Student: The target is a gamma-glutamylcyclotransferase family protein from Alphaproteobacteria: MLPDGWVWYFAYGSNMNPARLFEQRLGGAGVGHGPRIAGRLMDWALCFNVIASSTPGGGYANITRQAGASTPGTLNAMPPEGLGVLDHYEGVASGHYQREAVMVAAASGPVPAMTYIACRHLAEGLRPTEDYRAHLLAGADLLPAAHLDWLRALPCLSPG

The starting design is a 63-residue minibinder: MSARFERQLRRFLRNQDRFLRQFQRFVREDPGYEEIFRAFQRATREGLEYFRANAGSRPEFEH

The predicted pose of the binder on its target:
């Protein structure tokens, strides 16, 4: 149950790592947070097609609409200013990622949530770095085993 | 306010309209969703106002 005025944020990328989301990003801006629960976004597929500008060949996580697919992730309760903080990190003002309102399946039934998708600076053949994948793997307490196996098997750029 | 930000805001508002059509389906199945969706819309609009007030204070960062 959300506190009055709060919102669910659905993470499928590096913000599945609670230290990154709650401590570094929200906490760094003095913004509180609430419960973190499992969620699944139906009819969207996870990929790594967003160019990481400072890492040649590096790709950030993204989702694209795909009937029959689904993307596991985390639902994160936060006050509205938390979305404002995330807008900054996602580059909303420059058009890197944009907000997308979605219905996410949770144990209690579907809930509305905000997420982020990228429509610009996309390329094929990109790979996450191992450090970036580690953030996704930090969602392991809430992710299905099959999804964790898939993430562990991803080809990654080695750190260097 | 930059033209790029205005385009992103307009795109977000169009997405909200599509979302509201899905919303009506959920409300027909469970009327309790009406209040949930209205609260969601309010919270997301307040989050945009906070971002606008603070837009120049942090560098862009990775997803």
């Amino acid at each position: 149950m959300l506190p009055d005025g709060w919102v669910w944020y659905f993470a499928y990328g590096s913000n599945m790592n609670p230290a990154r989301l709650f401590e570094q990003r929200l906490g760094g801006a003095g913004v509180g947070h609430g419960p973190r629960i499992a969620g699944r976004l139906m009819d969207w597929a996870l990929c790594f097609n967003v160019i990481a500008s400072s890492t040649p060949g590096g790709g950030y996580a993204n989702i694209t609409r795909q009937a029959g697919a689904s993307t596991p992730g985390t639902l994160n309760a936060m006050p509205p200013e938390g979305l404002g903080v995330l807008d900054h990190y996602e580059g909303v003002a420059s058009g890197h990622y944009q907000r997308e309102a979605v219905m996410v399946a949770a144990a209690s039934g579907p809930v509305p949530a905000m997420t982020y998708i990228a429509c610009r600076h996309l390329a094929e053949g990109l790979r996450p770095t191992e450090d970036y994948r580690a953030h996704l793997l930090a969602g392991a307490d809430l992710l299905p085993a099959a999804h964790l196996d898939w993430l562990r098997a991803l080809p990654c750029l080695s750190p260097g | 306010m930059s033209a790029r930000f205005e385009r992103q805001l307009r795109r977000f508002l169009r997405n909200q309209d599509r979302f509201l059509r899905q919303f009506q389906r959920f409300v027909r199945e469970d009327p309790g969703y009406e209040e949930i969706f209205r609260a969601f819309q309010r919270a997301t609009r307040e989050g945009l106002e906070y971002f606008r007030a603070n837009a120049g204070s942090r560098p862009e960062f990775e997803h």

Where does it sit?

Tutor: All structures and outcomes here are computed predictions, with no binding measurements behind them. The binder lays two helices on the target. Its Phe19, Phe26, Phe37 and Phe40 cover a nonpolar patch around target Ala101, Met103, Pro112 and Met114, while its Tyr50 and Phe51 meet the target helix carrying Gly84. Its tail reaches target Arg20 and Tyr97. This design is our first reference.

Student: What does R58N/H63P do?

Tutor: It is predicted to be harmless, with no real gain, so the reference stays. Binder His63 loses its hydrogen bond to target Tyr132 and its contact with Glu90, but proline still rests against target Tyr60 and Tyr97, and its backbone bonds to Ser14 and Arg20. Binder Asn58 only grazes target His88, where arginine has no steady partner.

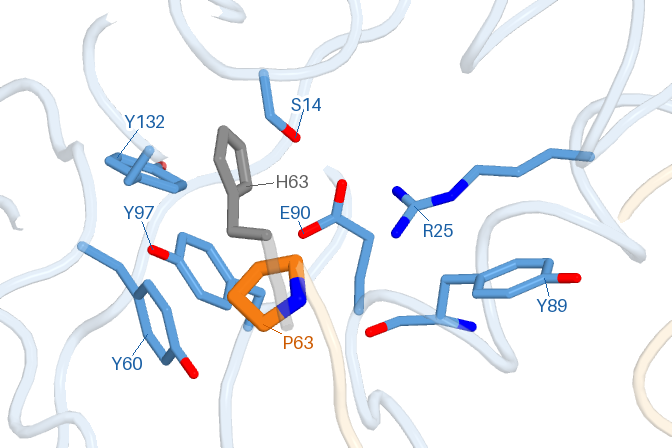
H63P is shown with the old side chain gray, the new one orange, and target residues including Ser14, Tyr60 and Tyr97 blue. Only one of the repeated predictions is pictured each time, with dashes for its possible hydrogen bonds; some don't hold up in repeat predictions, and the text doesn't count them.

Student: And E46S/R58I?

Tutor: This mutant is predicted to be harmful. Glu46, on the binder's second helix, lies against target Pro80, and serine may be too short to do so. The mutant has no reliable placement, though, and either mutation could be responsible.

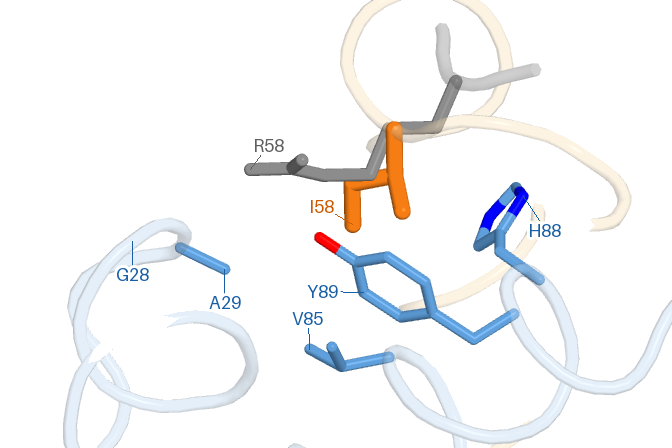
R58I is shown with target Val85, His88 and Tyr89.

Student: How about F37W/P59L?

Tutor: Very harmful, by the prediction, which leaves the binder's position uncertain. In the reference, binder Phe37 fits against target Met103 and Pro112, while binder Pro59 just brushes target His88. Tryptophan may crowd the patch, or losing proline may loosen the tail.

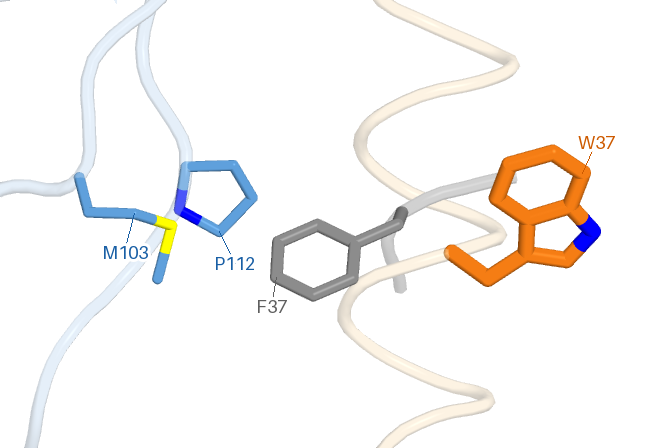
F37W is overlaid on the reference pose beside target Met103 and Pro112.

Student: What happens with Q16K/Y50H?

Tutor: The pair is predicted to be strongly harmful, and no dependable complex emerges. Binder Gln16 hardly reaches target Met114, whereas binder Tyr50 covers target Glu81 and Gly84. The smaller histidine might cover that helix poorly, though the lysine's charge could also matter.

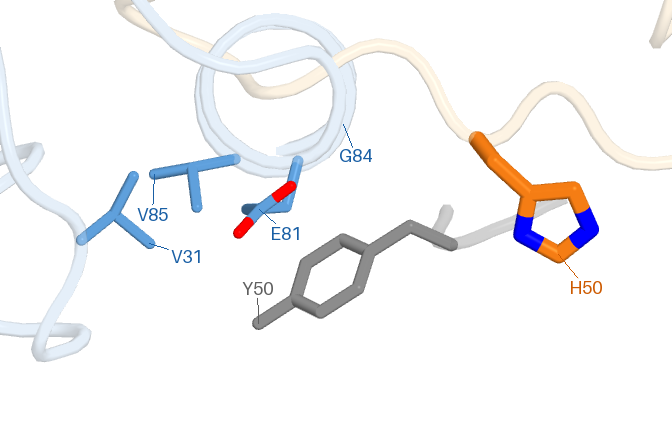
Y50H is overlaid on the reference pose near target Glu81, Gly84 and Val85.

Student: What about R4H/G47I?

Tutor: It is predicted to be very harmful. It removes a possible repulsion between binder Arg4 and target Arg120, yet the binder can no longer be placed reliably. Its Gly47 lies just beside target Pro80, Gly84 and Arg99, so there may be no room for isoleucine.

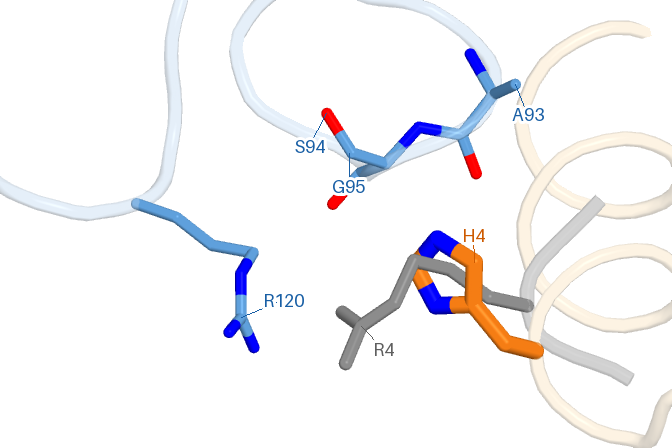
R4H is overlaid on the reference pose near target Ala93, Ser94 and Arg120.

Student: And R18D/R58Q?

Tutor: Predicted to be harmless, leaving the reference as it is. Binder Arg18 sits near the like-charged target Arg65; aspartate ends that but finds no steady partner. Binder Gln58 gains contact with target His88, without any overall benefit.

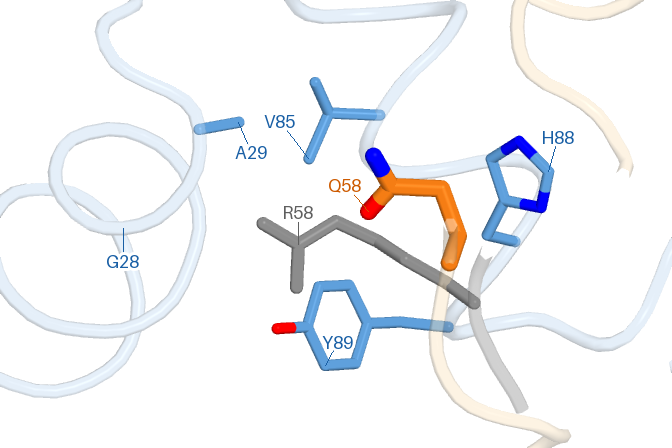
R58Q is shown with target Val85, His88 and Tyr89.

Student: How does R11L/E46W fare?

Tutor: The prediction is strongly harmful, with the docking unresolved. Leucine cannot make the hydrogen bond from binder Arg11 to target Gln98, and tryptophan puts a bulky ring where binder Glu46 meets target Pro80. Both mutants replacing Glu46 suffer, but neither tests it alone.

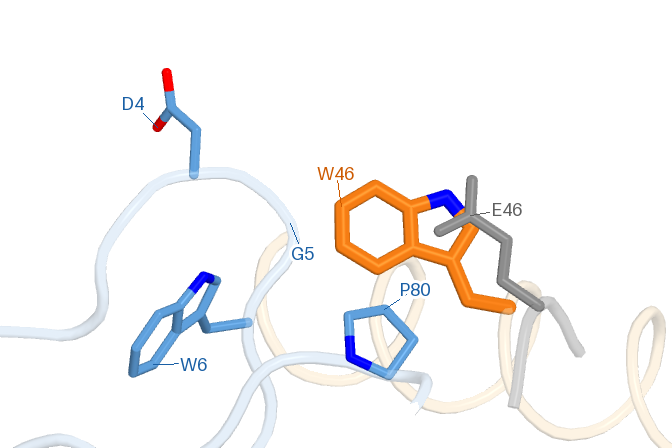
E46W is overlaid on the reference pose near target Gly5, Trp6 and Pro80.

Student: What does Q16T/F51Y do?

Tutor: It is predicted to be very harmful. Binder Phe51 nestles among target Gly84, Asp87, His88 and Ala93, where an added hydroxyl may not fit. Threonine also suits a helix less well than glutamine. Without a trustworthy mutant structure, both remain guesses.

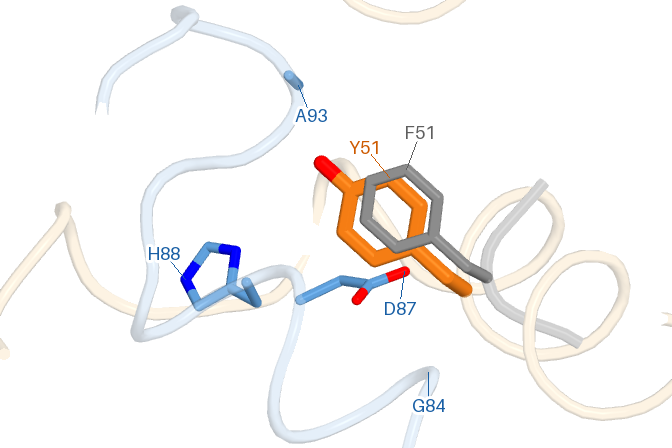
F51Y is shown with target Gly84, Asp87, His88 and Ala93.

Student: And N15R/G47W?

Tutor: Strongly harmful is the prediction, again without a clear placement. Binder Asn15 has no steady contact to lose here. Tryptophan, like isoleucine earlier, may crowd the gap between binder position 47 and target Gly84, although each comes with a second mutation.

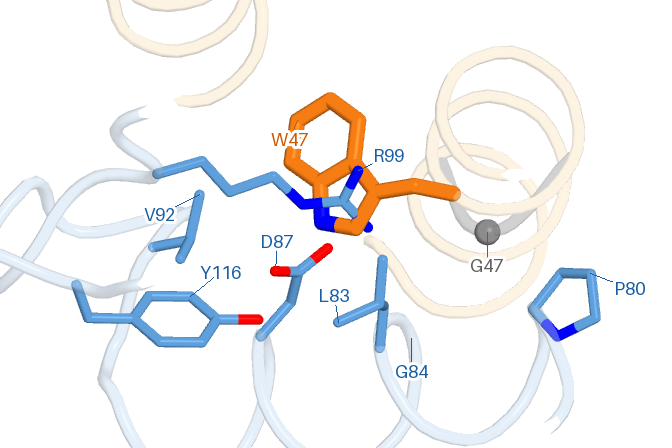
G47W is overlaid on the reference pose near target Pro80, Gly84 and Arg99.

Student: What about F12Y/F26I?

Tutor: This mutant is predicted to be helpful and becomes the reference. On the first helix, binder Phe12 rests on target Arg99 and Met114; tyrosine instead hydrogen-bonds to target Asp87 and lies against Val92 and Ala93. Binder Ile26 keeps target Met103 but gives up Pro110. The pose shifts, bringing binder Gln8 and Arg11 onto target Ala93 in place of binder Phe5. Pairing a hydroxyl with a carboxylate plausibly helps, but the mutations cannot be credited separately.

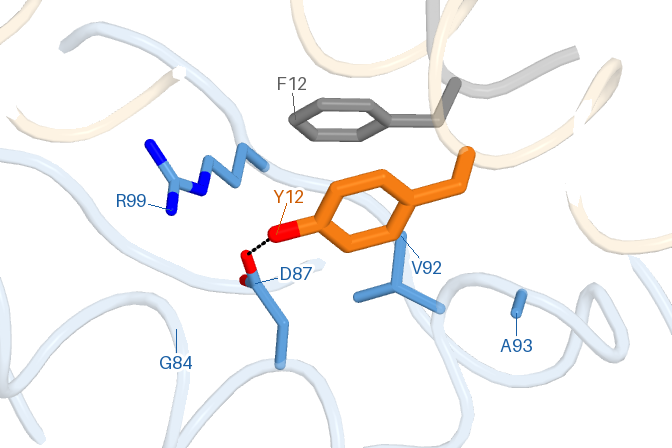
F12Y is shown near target Asp87, Val92 and Ala93, with the old binder overlaid on the new pose.

Student: From there, what does Y12H/N15S do?

Tutor: It is predicted to be very harmful. Binder His12 keeps the tyrosine's neighbours but loses the hydrogen bond to target Asp87. Binder Ser15 still bonds to the backbone of target Arg99, yet lacks the asparagine's contacts with target Val92 and Gln98. Both replacements may be too short.

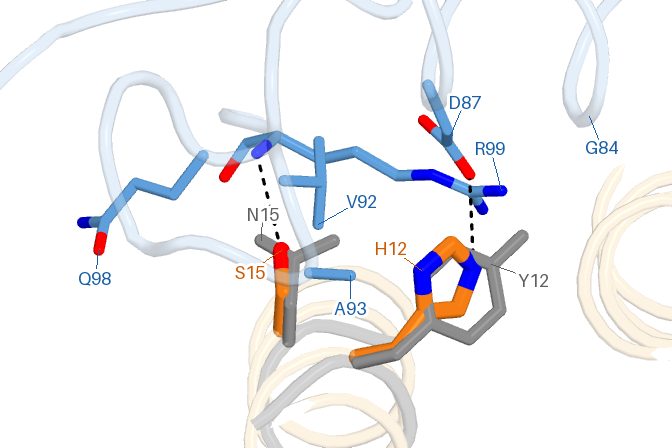
Y12H/N15S is shown with target Asp87, Val92, Gln98 and Arg99.

Student: And N15A/F61H?

Tutor: These are predicted to be strongly harmful, and the binder sits differently. Alanine cannot make the hydrogen bond from binder Asn15 to target Arg99. In the tail, binder Phe61 lies among target Tyr60, Glu90, His96 and Tyr97, a largely aromatic site that may suit histidine less. Neither new residue holds a steady contact.

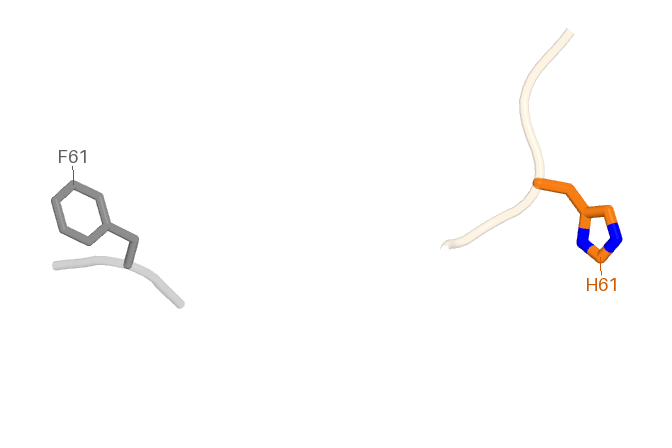
F61H is shown with the old binder overlaid on the new pose and no target residue near enough to draw.

Student: How about A43G/S57E?

Tutor: The pair is predicted to be helpful, and both mutations join the reference. Binder Ala43 rests on target Pro80 and Leu83, which glycine only skims, and binder position 57 just brushes target His88 either way. Elsewhere, binder Ile36 gains target Leu2 and binder Thr44 gains a hydrogen bond to target Arg99, while binder Gln16 loses contact with that arginine. Removing a methyl may let the helix settle, but the mutated residues' own contacts do not explain the gain.

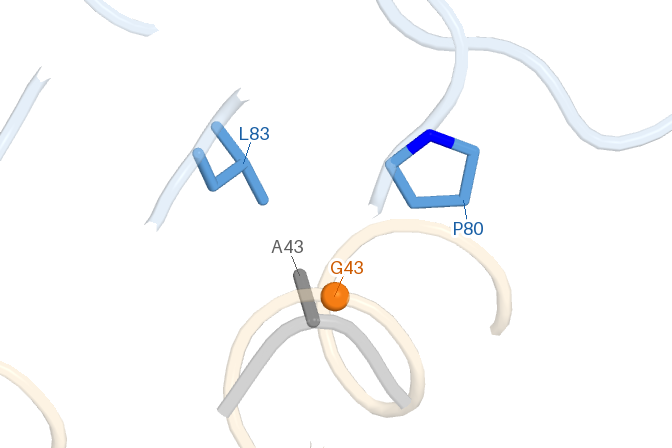
A43G is shown with target Pro80 and Leu83.

Student: What happens with I36N/E60P?

Tutor: It is predicted to be harmless, but is not carried forward. Binder Asn36 keeps target Pro112 and loses Leu2, suggesting that the Leu2 contact is dispensable. Binder position 60 has no steady partner before or after.

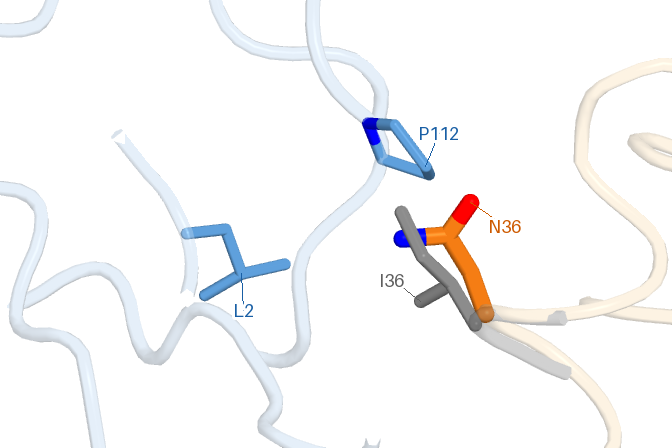
I36N is shown with target Leu2 and Pro112.

Student: And Y12D/F40M?

Tutor: The predicted effect is very harmful, with no convincing arrangement of the complex. Aspartate at binder position 12 removes the ring and could repel target Asp87. Flexible methionine may also be a poor substitute for binder Phe40 against target Val7, Leu83 and Met114.

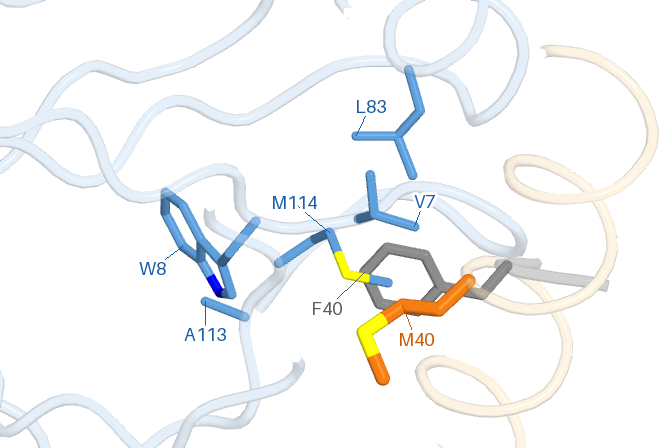
F40M is shown with target Val7, Leu83 and Met114.

Student: What does R11Y/E57A do?

Tutor: It is predicted to be strongly harmful. Binder Arg11 bonds to the backbone of target Ala93 and lies along Ser94 and Gly95, despite target Arg120 nearby. Tyrosine instead bonds to target Asp43 in a different pose, and binder Ala57 loses the glutamate's faint contact with target His88. The arginine may help orient the first helix.

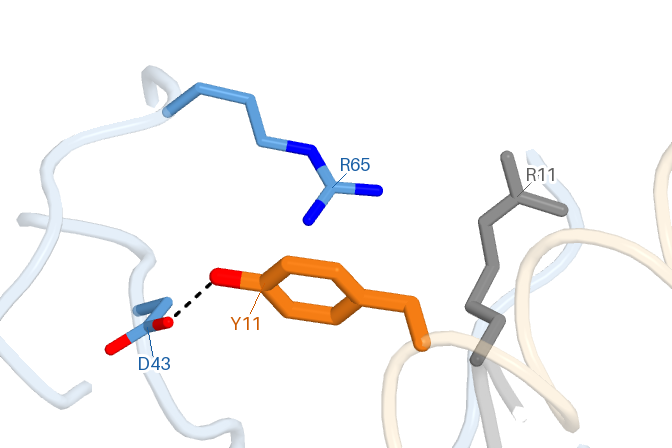
R11Y is shown near target Asp43 and Arg65, with the old binder overlaid on the new pose.

Student: Which design comes out best overall?

Tutor: The one carrying F12Y/F26I/A43G/S57E. Together these are predicted to be very helpful relative to the start, and the interface is modelled with confidence. Its sequence is: MSARFERQLRRYLRNQDRFLRQFQRIVREDPGYEEIFRAFQRGTREGLEYFRANAGERPEFEH

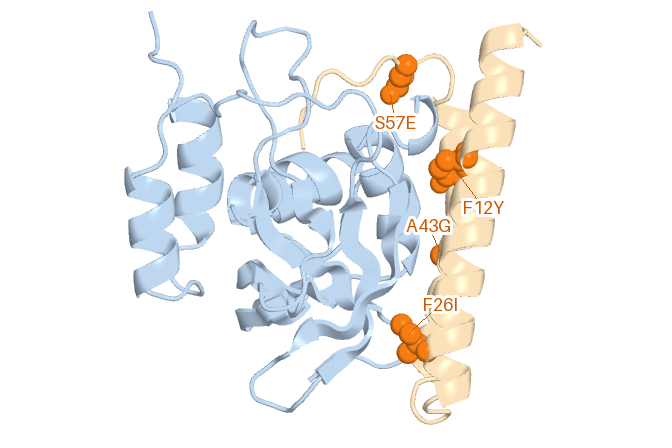
The final complex is shown with the target pale blue, the binder pale orange and the F12Y/F26I/A43G/S57E side chains as orange spheres.

Student: So what does this target want from a binder?

Tutor: The predictions favor nonpolar side chains at binder positions 19, 23, 26 and 40, covering the target patch around Ala101, Pro112 and Met114. Beside them, they favor a tyrosine at binder position 12 reaching target Asp87, an arginine at 11 against the backbone of target Ala93, and an asparagine at 15 against target Val92 and Gln98. Binder Tyr50, Phe51 and Phe61 supply further aromatic contacts, and binder Glu62 forms a salt bridge with target Arg20. Binder positions 36, 58, 60 and 63 tolerate some change.

They also favor keeping binder positions 43 and 47 small, and disfavor histidine or aspartate at 12, shorter residues at 15, and the swaps tried for the rings at 37, 40, 50, 51 and 61. Because the mutations all come in pairs, each single-position preference remains an inference.